# Mutating a minibinder against a DsbA-like protein

The target is a DSBA-like thioredoxin domain-containing protein from Bacillota: MKLYYIFDTYCGWCYGFESVLRPFVKAHPELEVEVISGGLFGEGKPLSAYSYMPLVNQKITDVYGVTFGPGYQETLREGTMVPDSNDAAIGFGVLRELVPAGEQVEAAARMQEAFYRDGASLSDPETYRKIAASLGLDEETVVERFRTRKAAGELHPDFAKARALGAESFPTLLLEKDGKLRELGGKRTLETLEASFREAAGK

The starting binder has 73 residues: MTERERRRAEIRRNVRRLFRRMMRDPEKYASLFKPDSLDDLYREAAHLLGYDDEALDEFLRDLEDDDDFHPPF

Backbone model:
């Protein structure tokens, strides 16, 4: 069985969902997990253009209990940062290559926390230096791969893969079993996600 | 599928399409809406799509425990 997690690092609902997904993945070390960037922000618009974000952030806190930290609140108030999901996909792709396969969700969570707690840009190479340190990765390797791949200017291949898997929103969780894909619901709590998984897995 | 279930699916599909348009052109839609809450955002979106308040109240009740339907960001 294989689990596909299709997300975007700049997606607040994905940040909230990490509080459920991290313990779930840890409880299922036998489950192969692939984390794929889906591409949420690509219009070159600053955060101030997305005027509804504070309302949505409050609902995410109400549902998941996550904190939108003071660094993020200041970045949001300034409103000038441009969230670039392609840059974030490049950054996540670099981390994904370098962490053990079972740590992809943790790597995604560190990027989400860098933005949603600290307000760090996922287009800034120095953001990845800090994340690399927290993951025990070689900092210069991460930063130089990110810088080189961002400079190449290509669309990240994850976006096409996410569309091919049928993801229309984020987060999306797909269980592959016996050559068939099933979307998992019940993402609000660990209990409801475990129930959804057991049903889809036929356990 | 009941008529209620079919109408619910239609509203959800159309609201999701509107949210995708809002992601592509956020300034346009920021000038159209001034919501005080997420429920207000859903109401304003539904009104833009031509749904009346009665259809919207039913839709919002169905969303109360549905964590999978939300704005994109």
């Amino acid at each position: 069985m294989k689990l596909y997690y299709i997300f975007d690092t700049y997606c607040g609902w994905c940040y909230g969902f990490e509080s459920v997904l991290r313990p779930f993945v840890k409880a299922h070390p036998e489950l192969e997990v692939e984390v794929i960037s889906g591409g949420l922000f690509g219009e070159g618009k600053p955060l101030s253009a997305y005027s509804y974000m504070p309302l949505v952030n409050q609902k995410i806190t109400d549902v998941y209990g996550v904190t939108f930290g003071p660094g993020y609140q200041e970045t949001l108030r300034e409103g000038t940062m441009v969230p670039d999901s392609n840059d974030a996909a490049i950054g996540f792709g670099v981390l994904r290559e370098l962490v053990p396969a079972g740590e992809q969700v943790e790597a995604a969570a560190r990027m989400q926390e860098a933005f949603y707690r600290d307000g760090a840009s996922l287009s800034d190479p120095e953001t990845y230096r800090k994340i690399a340190a927290s993951l025990g990765l070689d900092e210069e390797t991460v930063v130089e791969r990110f810088r080189t791949r961002k400079a190449a200017g290509e669309l990240h291949p994850d976006f096409a893969k996410a569309r091919a898997l049928g993801a229309e929103s984020f987060p999306t969780l797909l269980l592959e079993k016996d050559g068939k894909l099933r979307e998992l619901g019940g993402k609000r709590t660990l209990e409801t996600l475990e129930a959804s998984f057991r049903e889809a897995a036929g356990k | 599928m009941t008529e209620r279930e079919r109408r619910r699916a239609e509203i959800r599909r159309n609201v999701r399409r509107l949210f995708r348009r809002m992601m592509r052109d956020p300034e346009k839609y920021a000038s159209l809406f001034k919501p005080d809450s997420l429920d207000d955002l859903y109401r304003e979106a539904a009104h833009l799509l031509g749904y009346d308040d009665e259809a919207l109240d039913e839709f919002l009740r169905d969303l109360e425990d549905d964590d999978d339907f939300h704005p994109p960001f």

The site combines a target loop bearing Leu40, Phe41 and Lys45, a stretch from Tyr50 to Lys59, Trp13, and the basic pair Lys187 and Arg188. The binder's helices meet the first two regions, while its tail reaches the others. All structures are predictions, and the outcomes are computed from them rather than measured.

Each variant is made from the reference, the best design so far, and compared with it.

## M23Q, E27D and Y29F

Binder Met23 rests against target Leu40, Phe41 and Tyr50, binder Glu27 meets target Lys45 and Ala49, and binder Tyr29 has no steady partner. What happens when all three change?

The variant ranks worse. Gln23 hydrogen-bonds to the target Leu40 backbone but leaves Tyr50, while Asp27 keeps the salt bridge to target Lys45 but leaves Ala49. Reduced packing may be responsible.

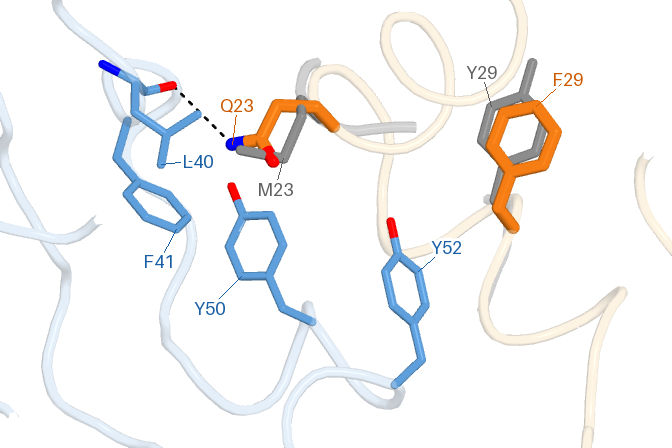
M23Q and Y29F near target Leu40, Phe41, Tyr50 and Tyr52, with old side chains gray, new ones orange and target residues blue. These views use one predicted model apiece and draw its polar contacts as dashes; the text goes by what most predictions agree on, which may be fewer bonds.

## M23Y, Y29Q and F73N

Binder Phe73 nestles among target Phe41, Tyr50, Tyr52 and Met53. How does asparagine fare there, alongside replacements for binder Met23 and Tyr29?

This combination scores far below the reference, with no reliable placement. Losing the terminal ring or crowding position 23 could explain it.

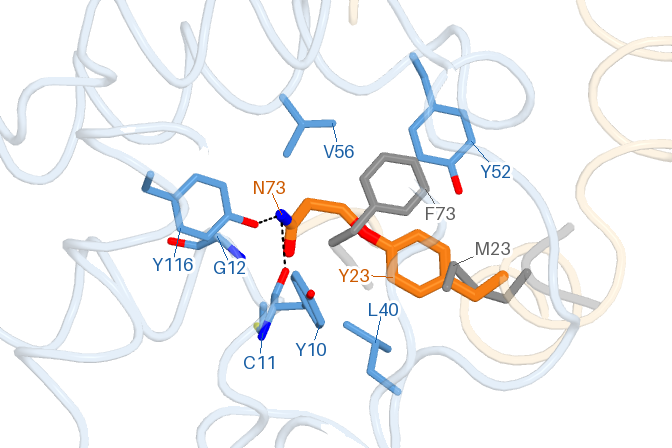
F73N and M23Y, with target residues including Leu40, Tyr52 and Val56.

## D36E

Binder Asp36, in a loop, only grazes target Leu55. Does a longer acid matter?

The ranking hardly moves, so Asp36 stays. Glutamate keeps the same charge and the same marginal contact.

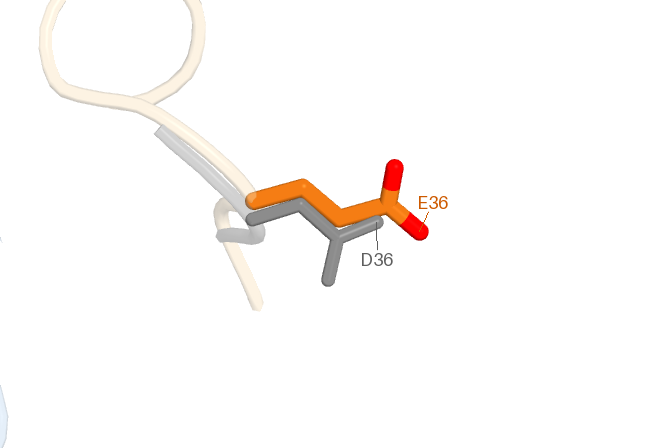
D36E, with no target residue near enough to draw.

## R20E

Arg20, on the binder's first helix, brushes target Glu168. What does reversing its charge do?

The variant scores about level and is set aside. Glu20 also just brushes Glu168, probably too loosely for charge to count.

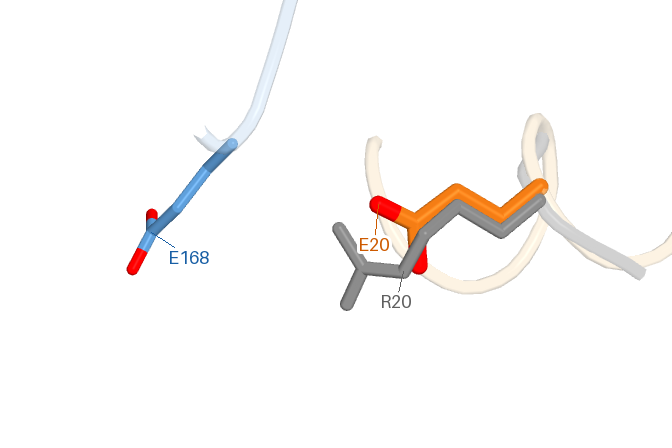
R20E beside target Glu168.

## A46M

Ala46, on the binder's third helix, makes no lasting target contact. What follows from methionine here?

It is predicted to stabilize the complex, and this variant becomes the reference. Met46 has no steady target partner either, so contacts do not explain the gain.

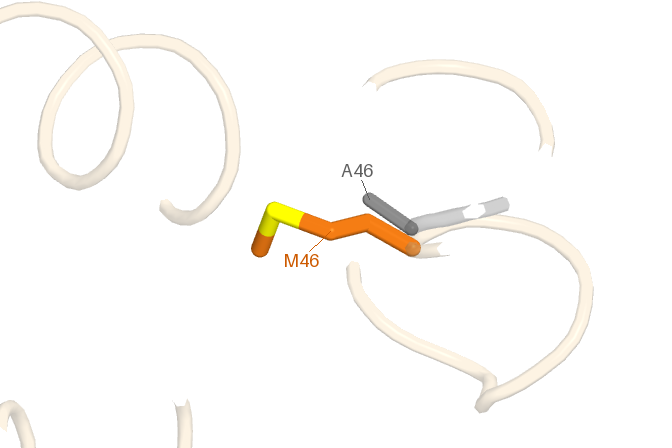
A46M, with no target residue within drawing range.

## M23A, A30M and D36M

Binder Met23 covers the target's Leu40 patch, while binder Ala30 skims target Ala49, Ser51 and Tyr52, and binder Asp36 skims target Leu55. What if the first shrinks and the others grow?

The design ranks far worse and has no dependable bound arrangement. Alanine may leave the hydrophobic patch uncovered, although either new methionine could also interfere.

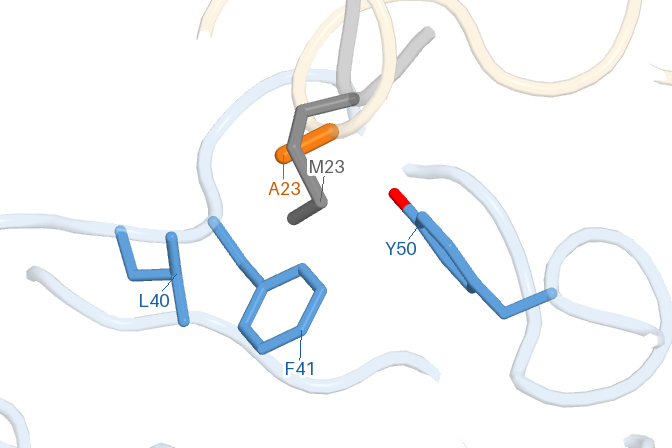
M23A with target Leu40, Phe41 and Tyr50.

## M22R, R24N and D68Y

Binder Met22 lies against target Tyr52, binder Arg24 grazes target Glu43, and binder Asp68 meets target Gly185 and the Gly186 backbone. How do their replacements compare?

Together they are predicted to destabilize the complex greatly, leaving the binder's position uncertain. Putting a charge at nonpolar position 22 is one possible cause.

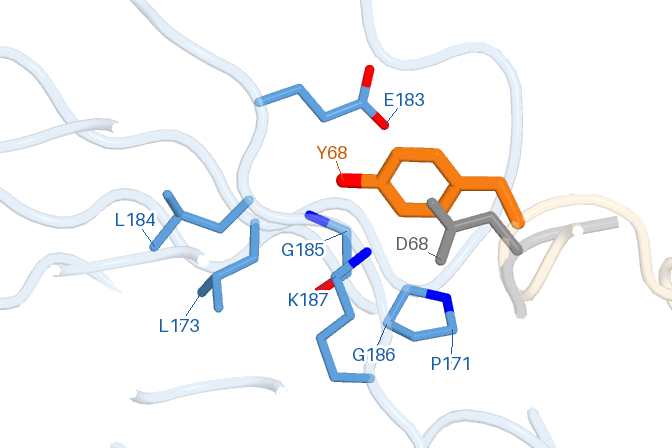
D68Y, overlaid on the earlier design's pose, near target Gly185, Gly186 and Lys187.

## R20E, L48Y and L56F

Binder Leu48 and Leu56 lack steady target contacts, and binder Arg20 brushes target Glu168. What comes of pairing two aromatic replacements with the charge reversal?

The variant scores above the reference and replaces it. None of the new side chains holds the target. Elsewhere, binder Phe33 and Asp67 gain backbone hydrogen bonds to target Tyr52 and Arg188, respectively. Asp67 loses its salt bridge, and binder Phe73 loses target Gly12 and Tyr50. Since R20E alone was neutral, the aromatics may act by adjusting the binder's fold.

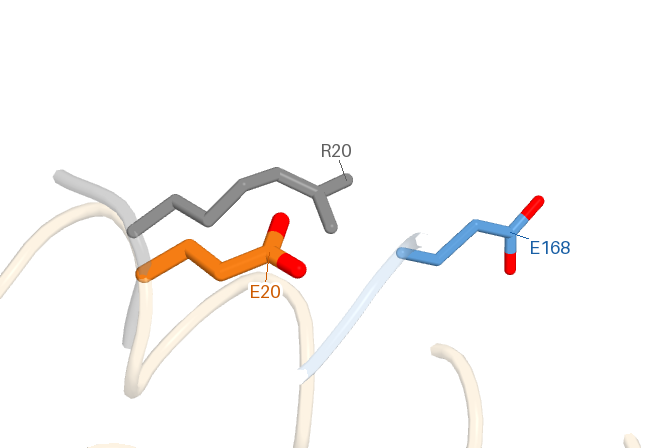
R20E and target Glu168.

## A30P, K34P and H70E

Binder His70 lies against target Trp13 and hydrogen-bonds to it. Binder Ala30 skims target Ser51 and Tyr52, while binder Lys34 has no steady partner. What do two prolines and an acid do?

They score far below the reference, and no trustworthy pose emerges. Proline may distort the second helix or following loop, and glutamate offers no ring to Trp13.

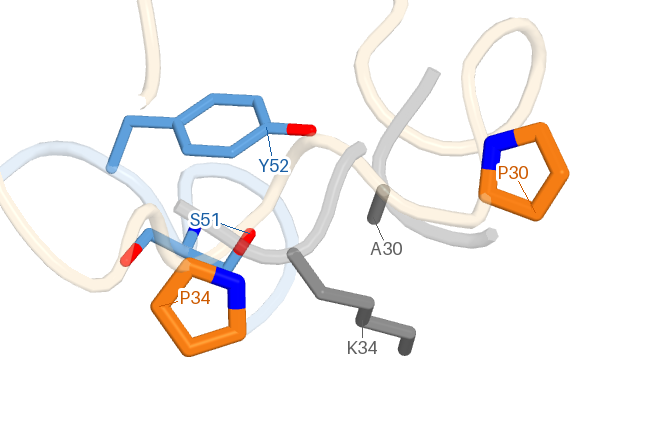
A30P and K34P, overlaid on the earlier design's pose, near target Ser51 and Tyr52.

## L41R, D66E and F73Y

Binder Leu41 and Phe73 both touch target Tyr52, Phe73 also meets target Val56, and binder Asp66 grazes target Arg188. How does this trio of mutations rank?

It ranks far worse, without a convincing placement. A charge and a hydroxyl may be costly to bury around Tyr52, though neither is tested alone.

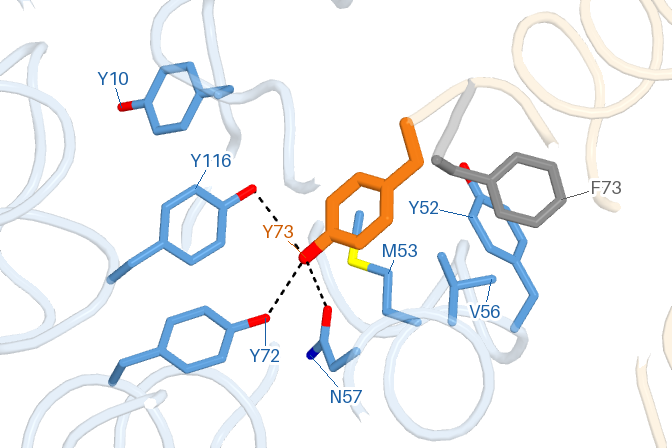
F73Y among target residues including Tyr52, Met53 and Val56.

## D36E revisited

Binder Asp36 still only grazes target Leu55. Does glutamate behave differently in the current reference?

Again the variant ranks about the same and is not kept. Glu36 remains peripheral, and binder Phe33 loses its backbone hydrogen bond to target Tyr52 at no evident cost.

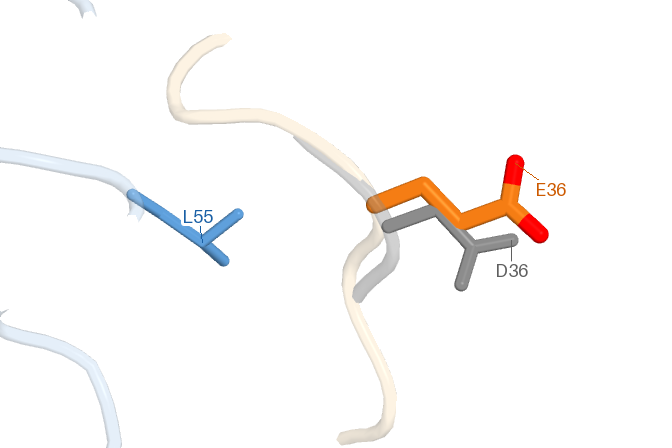
D36E near target Leu55.

## A30I, L38F and P72I

Binder Leu38 leans on target Lys59. Binder Ala30 skims target Ser51 and Tyr52, as binder Pro72 does target Cys11, Trp13 and Leu40. What does extra bulk bring?

It is predicted to destabilize the complex substantially. Ile30 meets target Ser51, Phe38 spans target Trp13, Val56 and Lys59, and Ile72 stays marginal. New polar contacts form elsewhere, but binder Phe33, Asp67 and His70 lose hydrogen bonds, suggesting that the bulk shifts the fit.

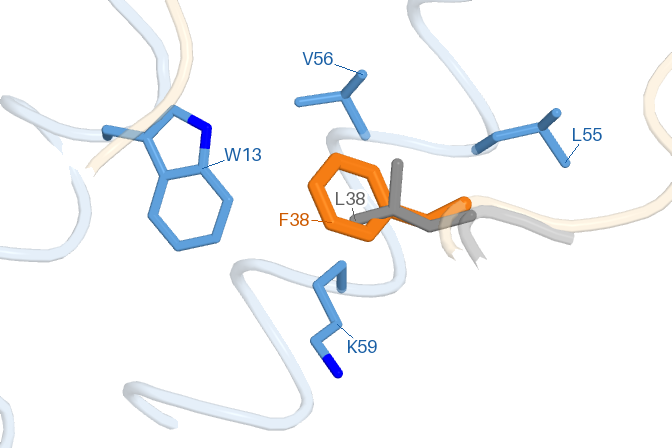
L38F with target Trp13, Leu55, Val56 and Lys59.

## L41F, L63I and P72F

Binder Leu41 sits against target Tyr52, binder Leu63 brushes target Arg188, and binder Pro72 remains peripheral. How do two rings and an isoleucine fare?

The variant scores below the reference. Phe41 retains Tyr52, Ile63 has no steady partner, and Phe72 merely grazes target Leu40. Binder Asp67 trades its backbone hydrogen bond to Arg188 for a salt bridge. The rings seem to add little packing, and removing proline may loosen the tail.

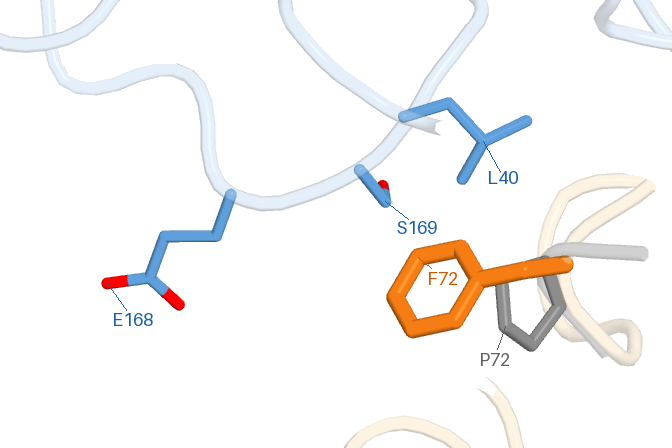
P72F near target Leu40, Glu168 and Ser169.

## M23L

Binder Met23 still contacts target Leu40, Phe41 and Tyr50. What does leucine do here?

It ranks better and joins the reference. Leu23 keeps Leu40 and Phe41 and makes a backbone hydrogen bond to Tyr50. Neighboring binder Arg24 gains a salt bridge to target Glu43 and a hydrogen bond to the target Leu40 backbone, although binder Phe73 leaves target Tyr52. The shorter, branched side chain plausibly seats the helix better while staying hydrophobic.

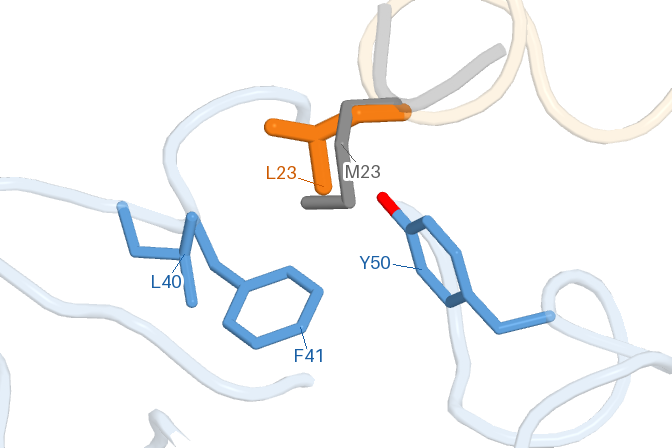
M23L with target Leu40, Phe41 and Tyr50.

## D68G

Binder Asp68 now forms a salt bridge with target Lys187 and hydrogen-bonds to the target Gly186 backbone. What happens without its side chain?

Predicted stability is essentially unchanged, and Asp68 stays. Gly68 makes no lasting contact, but binder Asp67 picks up hydrogen bonds to both target residues' backbones, perhaps compensating.

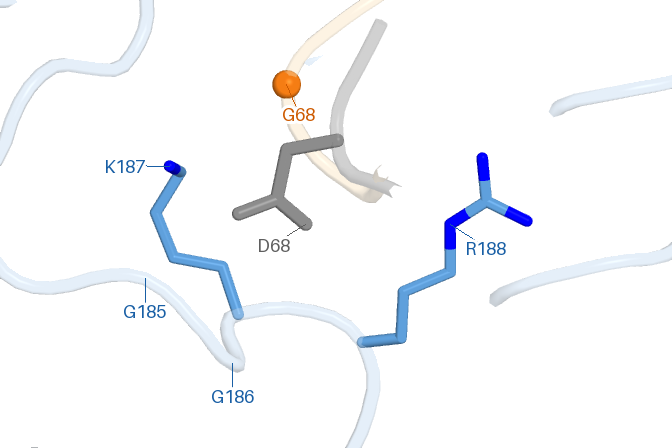
D68G beside target Gly185, Gly186, Lys187 and Arg188.

## P35M, L38E and H70W

Binder Pro35 touches target Tyr52 and Leu55, binder Leu38 touches target Trp13 and Lys59, and binder His70 hydrogen-bonds to that tryptophan. What follows when all three are replaced?

The result ranks far worse. Met35 keeps only Tyr52, Glu38 disengages, and Trp70 meets Trp13 without the hydrogen bond. Binder Leu23, Arg24 and Tyr29 also lose hydrogen bonds, and binder Asp68 approaches the like-charged target Glu183. Poorer packing around Trp13 and Leu55 probably contributes.

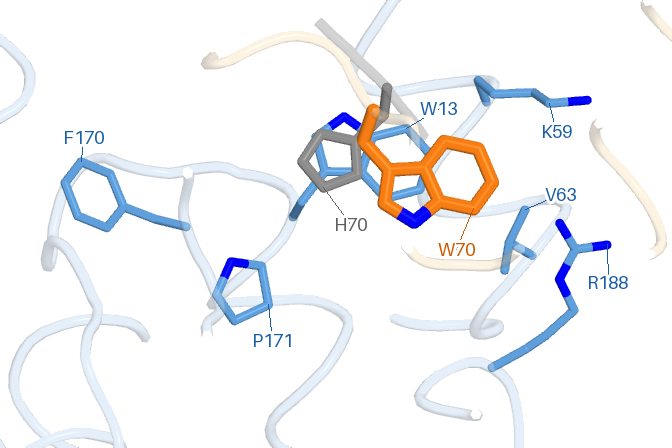
H70W with target residues including Trp13, Lys59 and Phe170.

## What this target wants

The best design carries R20E, M23L, A46M, L48Y and L56F, and ranks far better than the start: MTERERRRAEIRRNVRRLFERMLRDPEKYASLFKPDSLDDLYREAMHYLGYDDEAFDEFLRDLEDDDDFHPPF

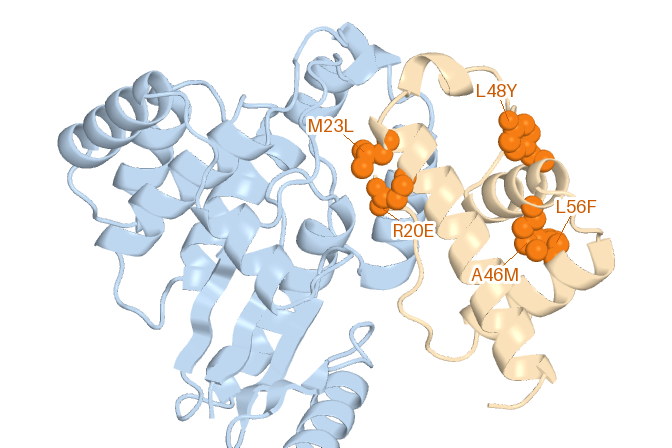
The final complex, with the target pale blue, the binder pale orange and mutated side chains as orange spheres.

The predictions favor leucine at binder position 23, against target Leu40 and Phe41, with binder Arg24 and Glu27 pairing with target Glu43 and Lys45. Nonpolar binder residues Met22, Phe33, Pro35 and Leu41 surround target Tyr52. Binder Leu38 and His70 give target Trp13 packing and a hydrogen bond, and binder Phe73 covers target Val56. The acidic tail meets the target's basic loop, although binder Asp68 appears dispensable.

Larger side chains at binder positions 46, 48 and 56 are also favored, the last two tested only in combination, while the changes tried alone at 20 and 36 matter little. The predictions disfavor variants that put charge or polarity into hydrophobic contacts, add prolines around the second helix, enlarge binder Ala30 or replace binder His70. Those warnings all come from combined mutations, so individual blame remains uncertain.